Fitting a minibinder to an archaeal nascent polypeptide-associated complex protein

The binder covered an exposed strand edge, the neighbouring sheet face and a leucine-rich helix on its target, the nascent polypeptide-associated complex protein from Archaea. Every structure and binding outcome described here was computed, and none was measured.

Target sequence: MFPLSPRELRRQLRRLGISMNELSGVKSVVIDLGTEEIIITNPQVIVISGPGQQKIYQIVGTESKVPKEGVSEVKESITKVEFSEDDIKFVMEQGGVDRVTAIQALKEAGGDIAKALLIIEERKLGRS

Starting binder sequence: HSSKNVYITVVPKNDKKKQKLSLLDTIAQFLKNKFPKSKEAEKLSKKIKKLIKKAMKKVEKKEEEDDDEKFNKMYSKILSDLLKLIKLARKENN

Folding the sequences together gives this model.
Amino acid sequence: MFPLSPRELRRQLRRLGISMNELSGVKSVVIDLGTEEIIITNPQVIVISGPGQQKIYQIVGTESKVPKEGVSEVKESITKVEFSEDDIKFVMEQGGVDRVTAIQALKEAGGDIAKALLIIEERKLGRS
Amino acid sequence: HSSKNVYITVVPKNDKKKQKLSLLDTIAQFLKNKFPKSKEAEKLSKKIKKLIKKAMKKVEKKEEEDDDEKFNKMYSKILSDLLKLIKLARKENN
Repeated sequence: MFPLSPRELRRQLRRLGISMNELSGVKSVVIDLGTEEIIITNPQVIVISGPGQQKIYQIVGTESKVPKEGVSEVKESITKVEFSEDDIKFVMEQGGVDRVTAIQALKEAGGDIAKALLIIEERKLGRS
Repeated sequence: HSSKNVYITVVPKNDKKKQKLSLLDTIAQFLKNKFPKSKEAEKLSKKIKKLIKKAMKKVEKKEEEDDDEKFNKMYSKILSDLLKLIKLARKENN
């Protein structure tokens, strides 16, 4: 018996009233854990919906775990980016952004506060 | 009295095998929650979950070239069993 294609599986699920679709246009997924957040940017999201109100989301992406307060020690051998809690607070204050945005900007800037602020300012102009 | 159940699975972009297995696991979970009826269906659902778990462990270990051929065989078996579960669910739902 040869394996069924995903198309045949989707067809059989639909006969049970179960749809499986990709949710396009998703910019990010944020999971708020209280003391920290899990952030997935530019995810691929697949939604499985059935009869009733049950929905299942499969998110394909790279997650980043960001502390909401206090502790932020991130040490990666791949990324040699170092920035302190003080750097994050400074970017938050001067850029007028939340912690998650400040951390992302610092990561994109390679830990350079001035570059991070420029990234944030470009985003503000694009939103306004 | 939540009538809404939302399940979320996050899978790395650079692991296509985990993405495929995670999707099948999600579908199997949905079928179990929505259409659990006979002992036969429950037994098949448990078998599917065990097969997925075994396949996931092999993908994670990367001990050898458990490459595409072995993965495709496991994946195909899981798909076949999942289709059988769907057919049982249709039969029991009617």

The binder's strand paired with target K55 to G61. Its first helix lay across target M20, I48, I56 and Q58, while its third met target L9, Q12, L13 and L16. Each variant was made from the best design so far, the incumbent, and compared with it. Edits always refer to binder residues.

Modelling Y7->R + R90->E suggested unchanged binding. On the strand, R7 kept tyrosine's contact with target I56 but lost the backbone hydrogen bond to target K55. On the third helix, E90 replaced a like-charge encounter with target R15 by a salt bridge, yet gave up a hydrogen bond to target Q12. Gains and losses may have cancelled, and the incumbent stayed.

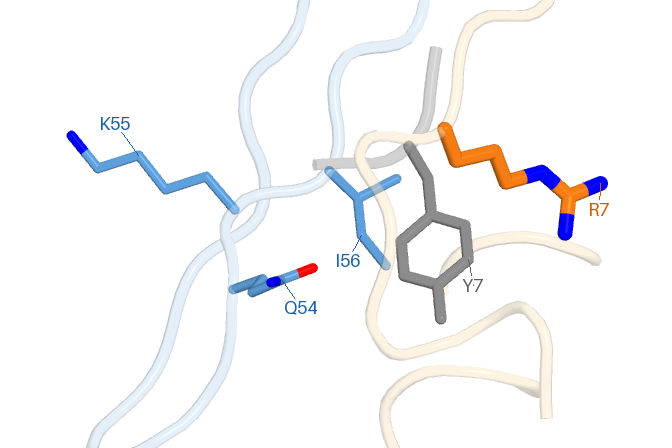
Y7->R beside target Q54, K55 and I56, with old side chains gray, new ones orange and target residues blue. Each close-up shows one of several predicted models, with close polar atoms joined by dashes; a bond that most other predictions lack is treated as absent in the text.

K4->G + I27->W weakened predicted binding. Binder K4 had touched target Q53 from a loop, and I27 had rested on target L9 and L13 from the first helix. The variant could not be placed reliably, but tryptophan may have been too bulky for that hydrophobic space.

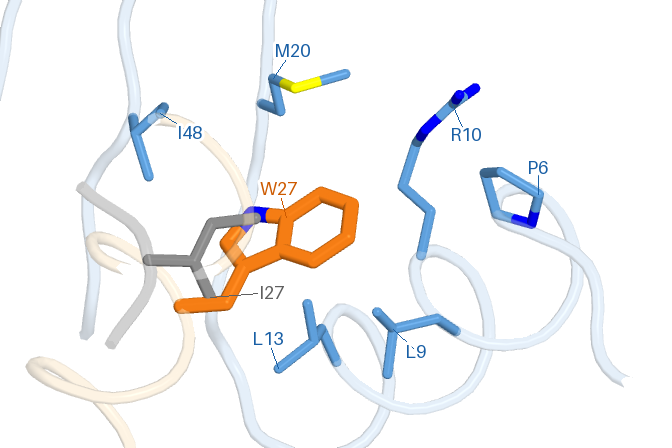
I27->W among target L9, L13, M20 and I48.

Between the incumbent and Q19->Y + S22->N + L23->Y + F30->N, the incumbent was by far the better predicted binder. All these edits fell on the first helix, and the binding mode became uncertain. Binder F30 had covered target I18 and I56, which a small polar asparagine would shield poorly. The other edits altered residues facing target M20, Q58 and V60.

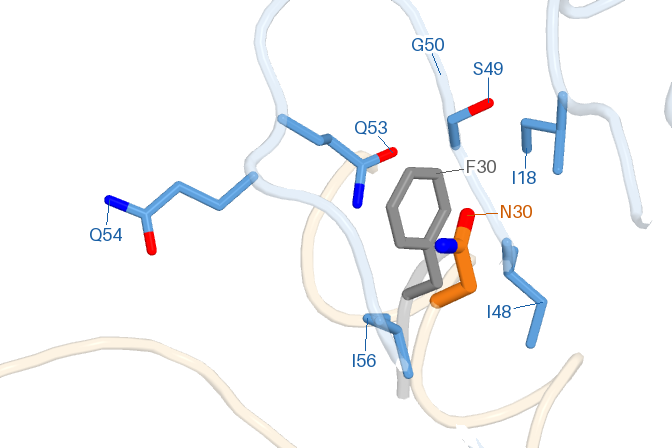
F30->N near target I18, I48 and I56.

V10->I + F30->I + N33->R + R90->Q made no clear difference to predicted binding and was not kept. Binder I10 still met target I40, and I30 lay against target I18, I48 and I56, suggesting that an aliphatic side chain could serve there. Binder R33 only grazed target Q54, as asparagine had, while Q90 hydrogen-bonded to target Q12 without placing a positive charge beside target R15.

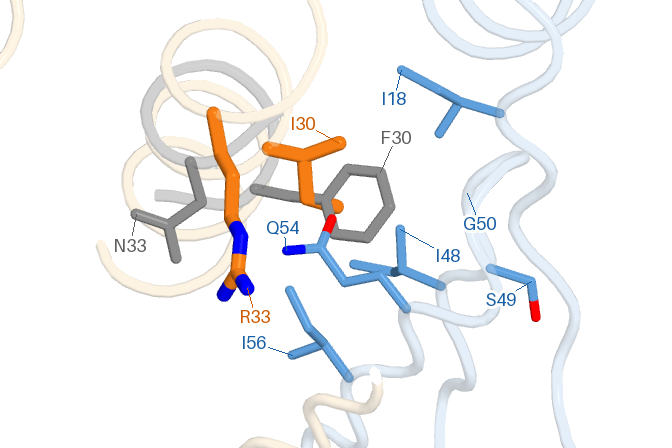
F30->I + N33->R near target I18, Q54 and I56.

After I8->T + V10->A + L82->F + I86->M, the binder was expected to hold on more loosely, and its position was unresolved. The strand edits reduced hydrophobic surface facing target I59 and I40. The others reshaped side chains that had fitted against target L9, Q12, L13 and L16. Either pair could have been responsible.

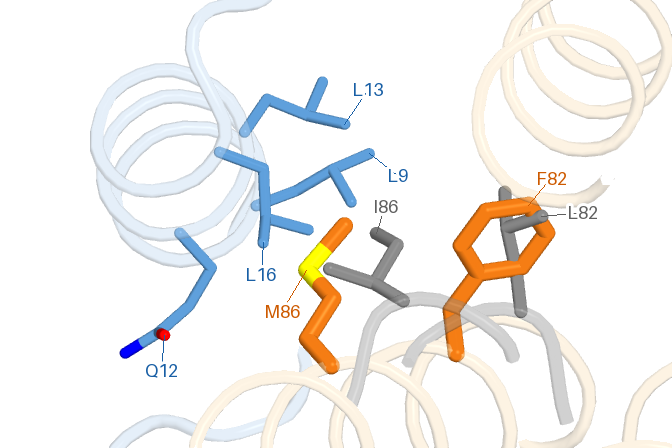
L82->F + I86->M against target L9, Q12, L13 and L16.

For F30->Y + R90->H, the prediction was a tie, so the incumbent remained. Binder Y30 retained contact with target I18 and I56, and its hydroxyl could account for a new hydrogen bond to the backbone of target G50. Binder H90 still lay on target R15 and L16 but lost the bond to target Q12.

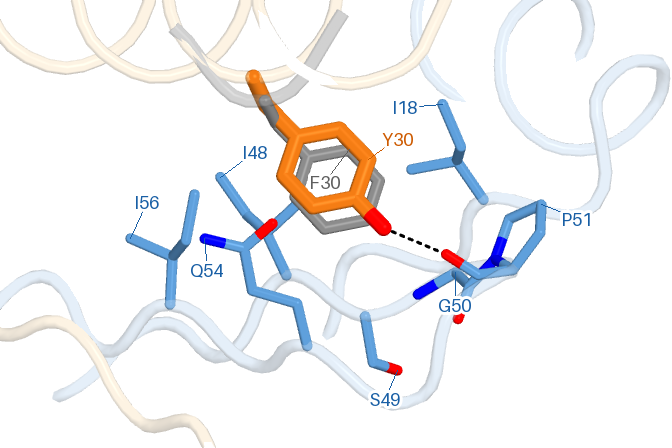
F30->Y near target I18, G50 and I56.

Modelling N5->D + P12->K + L24->K + I86->F pointed to much poorer binding, with no dependable arrangement. Binder N5, P12 and L24 had only skimmed the target, whereas I86 had nestled among target Q12, L13 and L16. A rigid ring might have crowded that site, although the new charges could also have mattered.

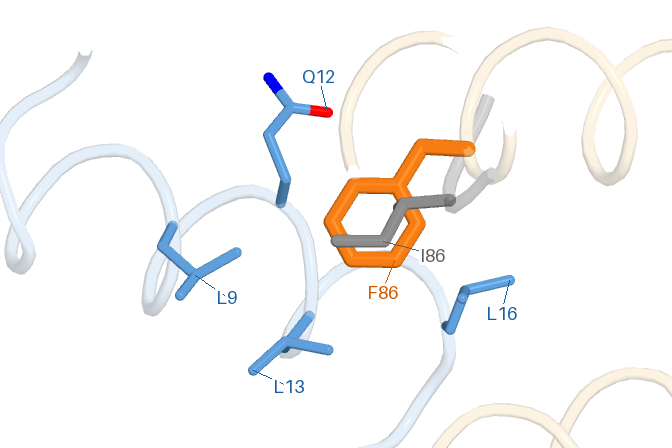
I86->F, overlaid on the earlier design's pose, beside target Q12, L13 and L16.

S3->E + Y7->I + F30->Y + L31->G sharply weakened predicted binding and left the complex ill defined. Binder S3 had made no lasting contact, Y7 had lain on target I56, and Y30 had already been tolerated. Although binder L31 only brushed target L13, L16 and I18, glycine there could have destabilized the first helix.

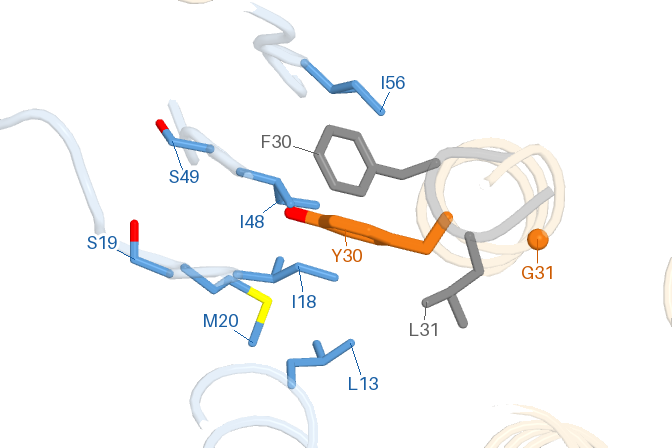
F30->Y + L31->G, overlaid on the earlier design's pose, near target L13, I18 and I56.

Of the incumbent and V6->P + V11->L + L79->M + S80->T, the better predicted binder was the variant. Binder L11 preserved the backbone bonds to target I59 and G61 and also reached target Q58. On the third helix, M79 settled onto target L4 and L9, which leucine had scarcely reached. Binder P6 lost contact with target Y57, and T80 just grazed target L4. The longer side chains at 11 and 79 plausibly supplied the gain, and the whole set was carried forward.

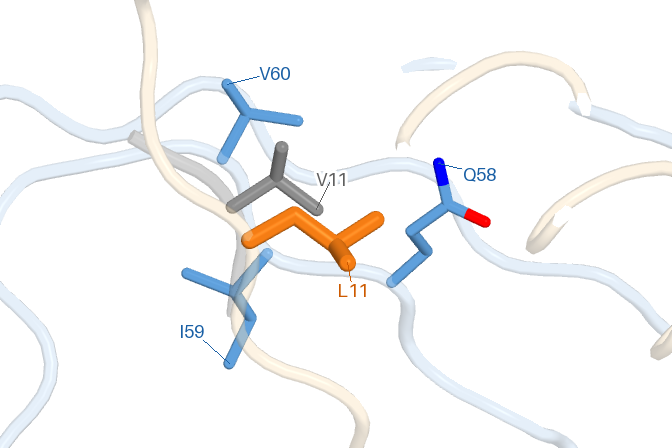
V11->L beside target Q58, I59 and V60.

L11->I + P12->V + S22->A + L24->A made the binder worse in the prediction. Binder I11 kept its strand pairing but touched target V60 instead of Q58. Binder V12 picked up target E63, while V10 lost both that residue and target I59. Binder A22 made a backbone bond with target Q58, and A24 lost leucine's faint touch on target L9. Poorer packing along the strand was one possible cause.

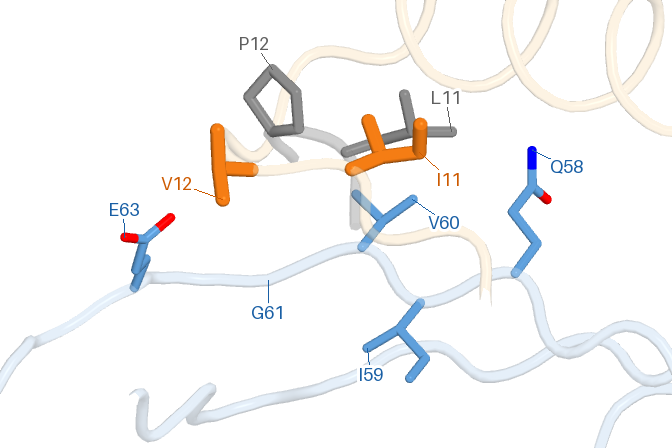
L11->I + P12->V beside target Q58, V60 and E63.

After S2->G + I8->N + K13->E + F30->Y, the modelled grip was looser. Position 2 made no steady contact either way, and binder Y30 again bonded to target G50. However, binder N8 no longer brushed target Y57 and I59, and E13 left target V60 and G61. Binder Y7 and T9 also lost their backbone bonds to target Y57, suggesting that the strand had begun to peel away.

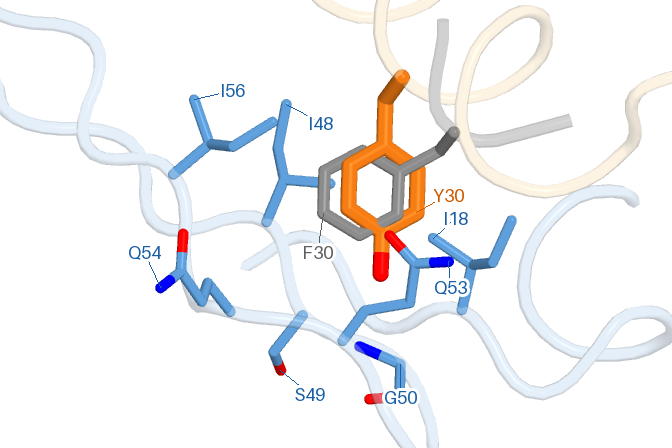
F30->Y near target I18, G50, Q53 and I56.

For T26->N + L83->F, the prediction was better binding. On the first helix, N26 gave up target I48 but kept I56 and hydrogen-bonded to target Q58, as binder S22 did once more. On the third, F83 extended leucine's contacts with target L4 and Q12 to include E8 and L9. An amide partner for glutamine and a broad ring against the helix both seemed well suited, and the pair entered the incumbent.

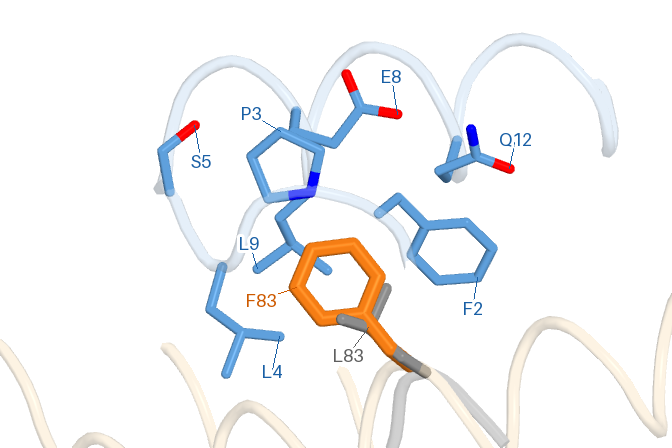
L83->F against target L4, E8, L9 and Q12.

Modelling Q19->I + L23->I + I27->K + L82->Y suggested far poorer binding and gave no trustworthy complex. Lysine put a charge where binder I27 had met target L9, L13 and M20, probably a costly mismatch. The other edits changed the shapes facing target V60, I46 and L9, so the blame could not be assigned.

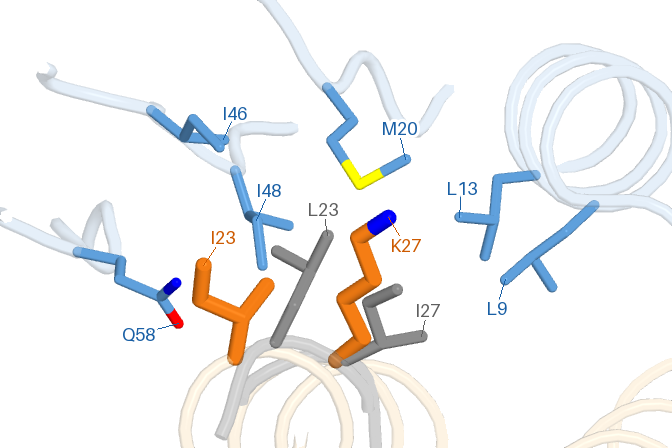
L23->I + I27->K, overlaid on the earlier design's pose, near target L9, L13, M20 and I46.

Y7->I + V10->I + N33->M + R90->Y strengthened predicted binding. Isoleucine favors strands, and with I7 the backbone bond to target K55 returned. Binder I10 added target E63 to its contacts, and M33 reached the hydrophobic target I56. Binder Y90 lost the hydrogen bond to target Q12 but lay on target R15 and L16 without charge repulsion. Earlier variants had removed that repulsion with no net gain, so it was unlikely to be the whole explanation. This variant became the incumbent.

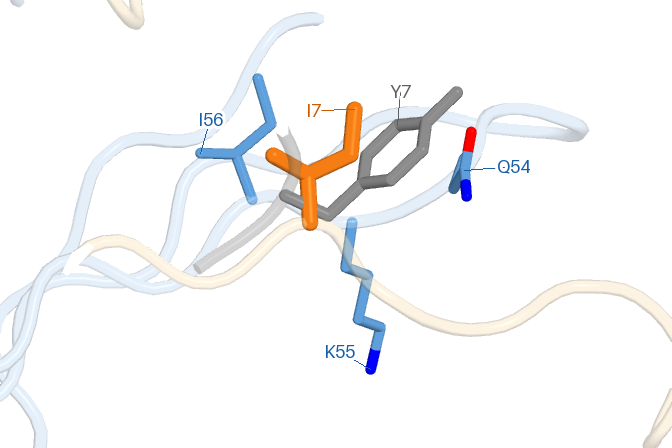
Y7->I beside target Q54, K55 and I56.

Between the incumbent and I8->V + S22->A + M33->L + F35->W, the prediction strongly favored the incumbent, and the variant found no reliable placement. Alanine removed the hydroxyl available to target Q58, while the other edits altered side chains on target I59, I56 and L16. The old contacts did not explain so large a loss from mostly conservative changes.

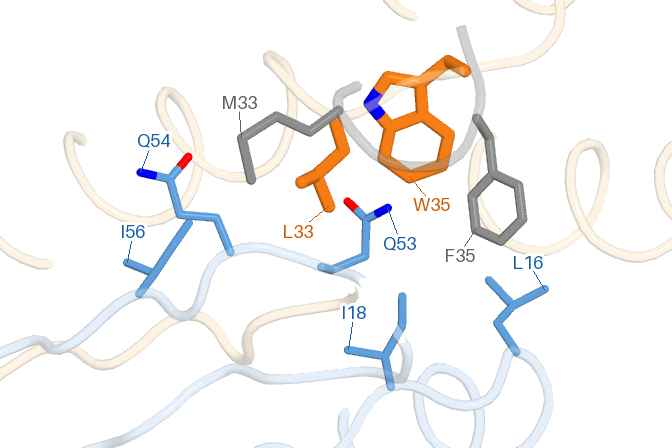
M33->L + F35->W, overlaid on the earlier design's pose, near target L16, I18 and I56.

T9->Q + L11->N + N26->Y + Y90->E made predicted binding much worse and the interface uncertain. Binder T9 and L11 had paired with target Y57, I59 and G61, and their replacements favor strands less. Tyrosine displaced the amide bonded to target Q58. Glutamate at 90, facing target R15, had been tolerated earlier and was a less likely cause.

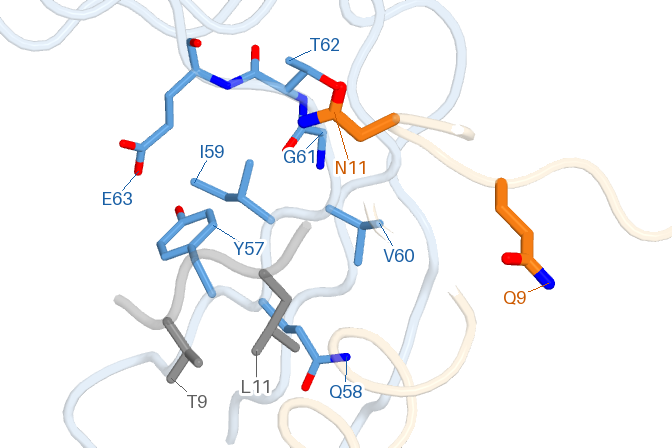
T9->Q + L11->N, overlaid on the earlier design's pose, along target Y57 to E63.

After I8->E + K13->R + F30->L + A89->S, the binder was expected to hold far more loosely, in no well-defined position. Glutamate and serine brought polarity to sites facing target I59 and L16, and leucine offered less cover for target I18, I48 and I56. Binder K13 had been peripheral. Since isoleucine had been tolerated at 30, the charge at 8 was perhaps the stronger suspect.

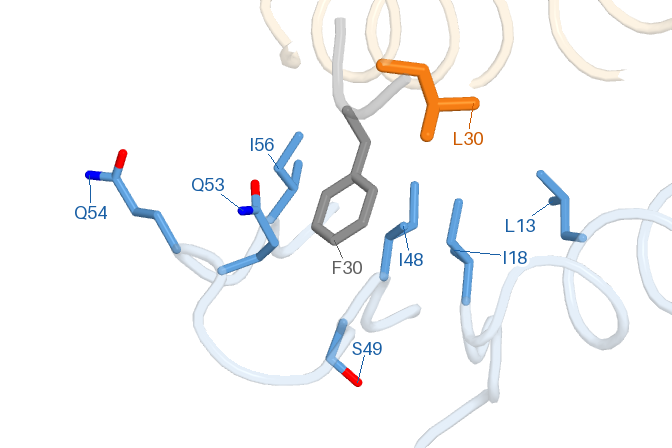
F30->L, overlaid on the earlier design's pose, near target I18, I48 and I56.

For I27->F + F30->Y + M79->I + F83->H, the prediction was far worse binding. Binder F27 added target I48 and Y30 bonded to target G50, but L23 lost target I46 and M33 lost target I56. On the third helix, I79 and H83 retained only target L4, both leaving target L9. New contacts at the edited sites on the first helix apparently could not offset these losses.

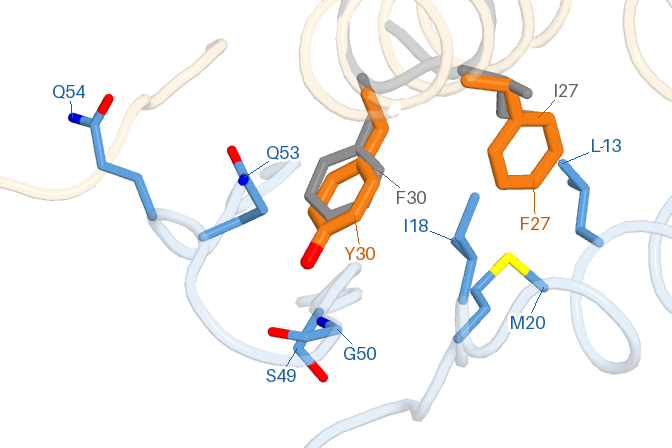
I27->F + F30->Y near target L13, I18, M20 and G50.

Modelling I7->R + P12->A + K13->E + I86->Q indicated much poorer binding, without a credible placement. Arginine at 7, beside target I56, had been tolerated before, and binder P12 and K13 had only skirted target V60 and G61. Glutamine at 86 put a polar group against target L13 and L16, a plausible though unisolated cause.

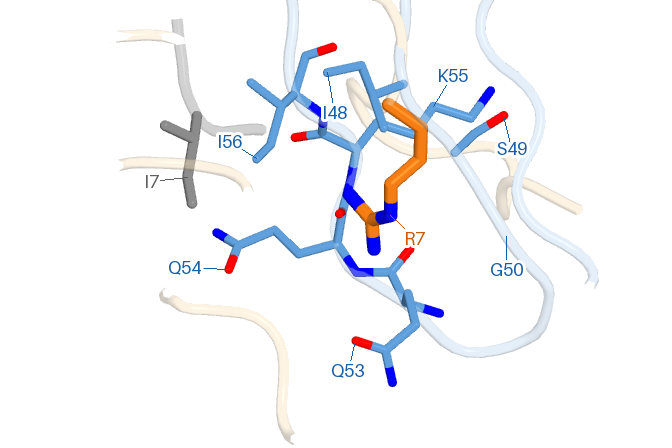
I7->R, overlaid on the earlier design's pose, beside target Q54, K55 and I56.

The best design overall therefore carried V6->P + Y7->I + V10->I + V11->L + T26->N + N33->M + L79->M + S80->T + L83->F + R90->Y. It was predicted to bind far better than the start, through a confidently modelled interface.

Final binder sequence: HSSKNPIITILPKNDKKKQKLSLLDNIAQFLKMKFPKSKEAEKLSKKIKKLIKKAMKKVEKKEEEDDDEKFNKMYSKIMTDLFKLIKLAYKENN

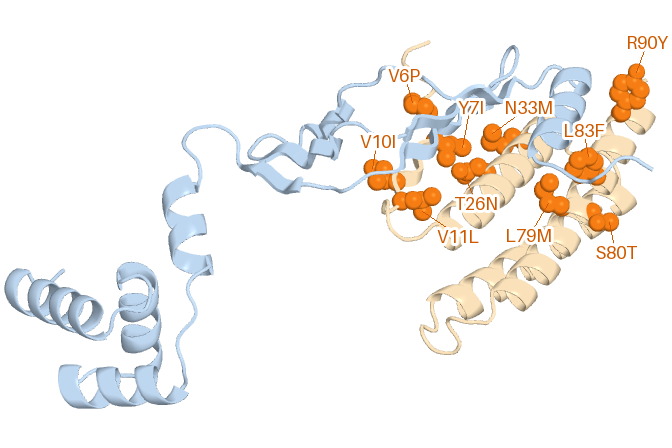
The final complex, with the target pale blue, the binder pale orange and side chains that differ from the start as orange spheres.

For this target, the predictions favored a binder strand whose positions 7, 9 and 11 paired with target K55 to G61, with isoleucines at 7, 8 and 10 and leucine at 11. On the first helix, they favored aliphatic L23 and I27 against target M20 and its neighbours, a large hydrophobic residue at 30 over target I18 and I56, and M33 alongside. Small polar residues at binder 22 and 26 supplied partners for target Q58. On the third helix, M79, L82, F83, I86 and Y90 covered the target from L4 to L16.

The changes to avoid, by the same predictions, were polar residues at binder 8, charge or extra bulk at 27, glycine within the first helix, replacement of I86, and loss of the strand pairing or the cover over target L9. Because edits always came in groups, these preferences remained inferences about individual positions.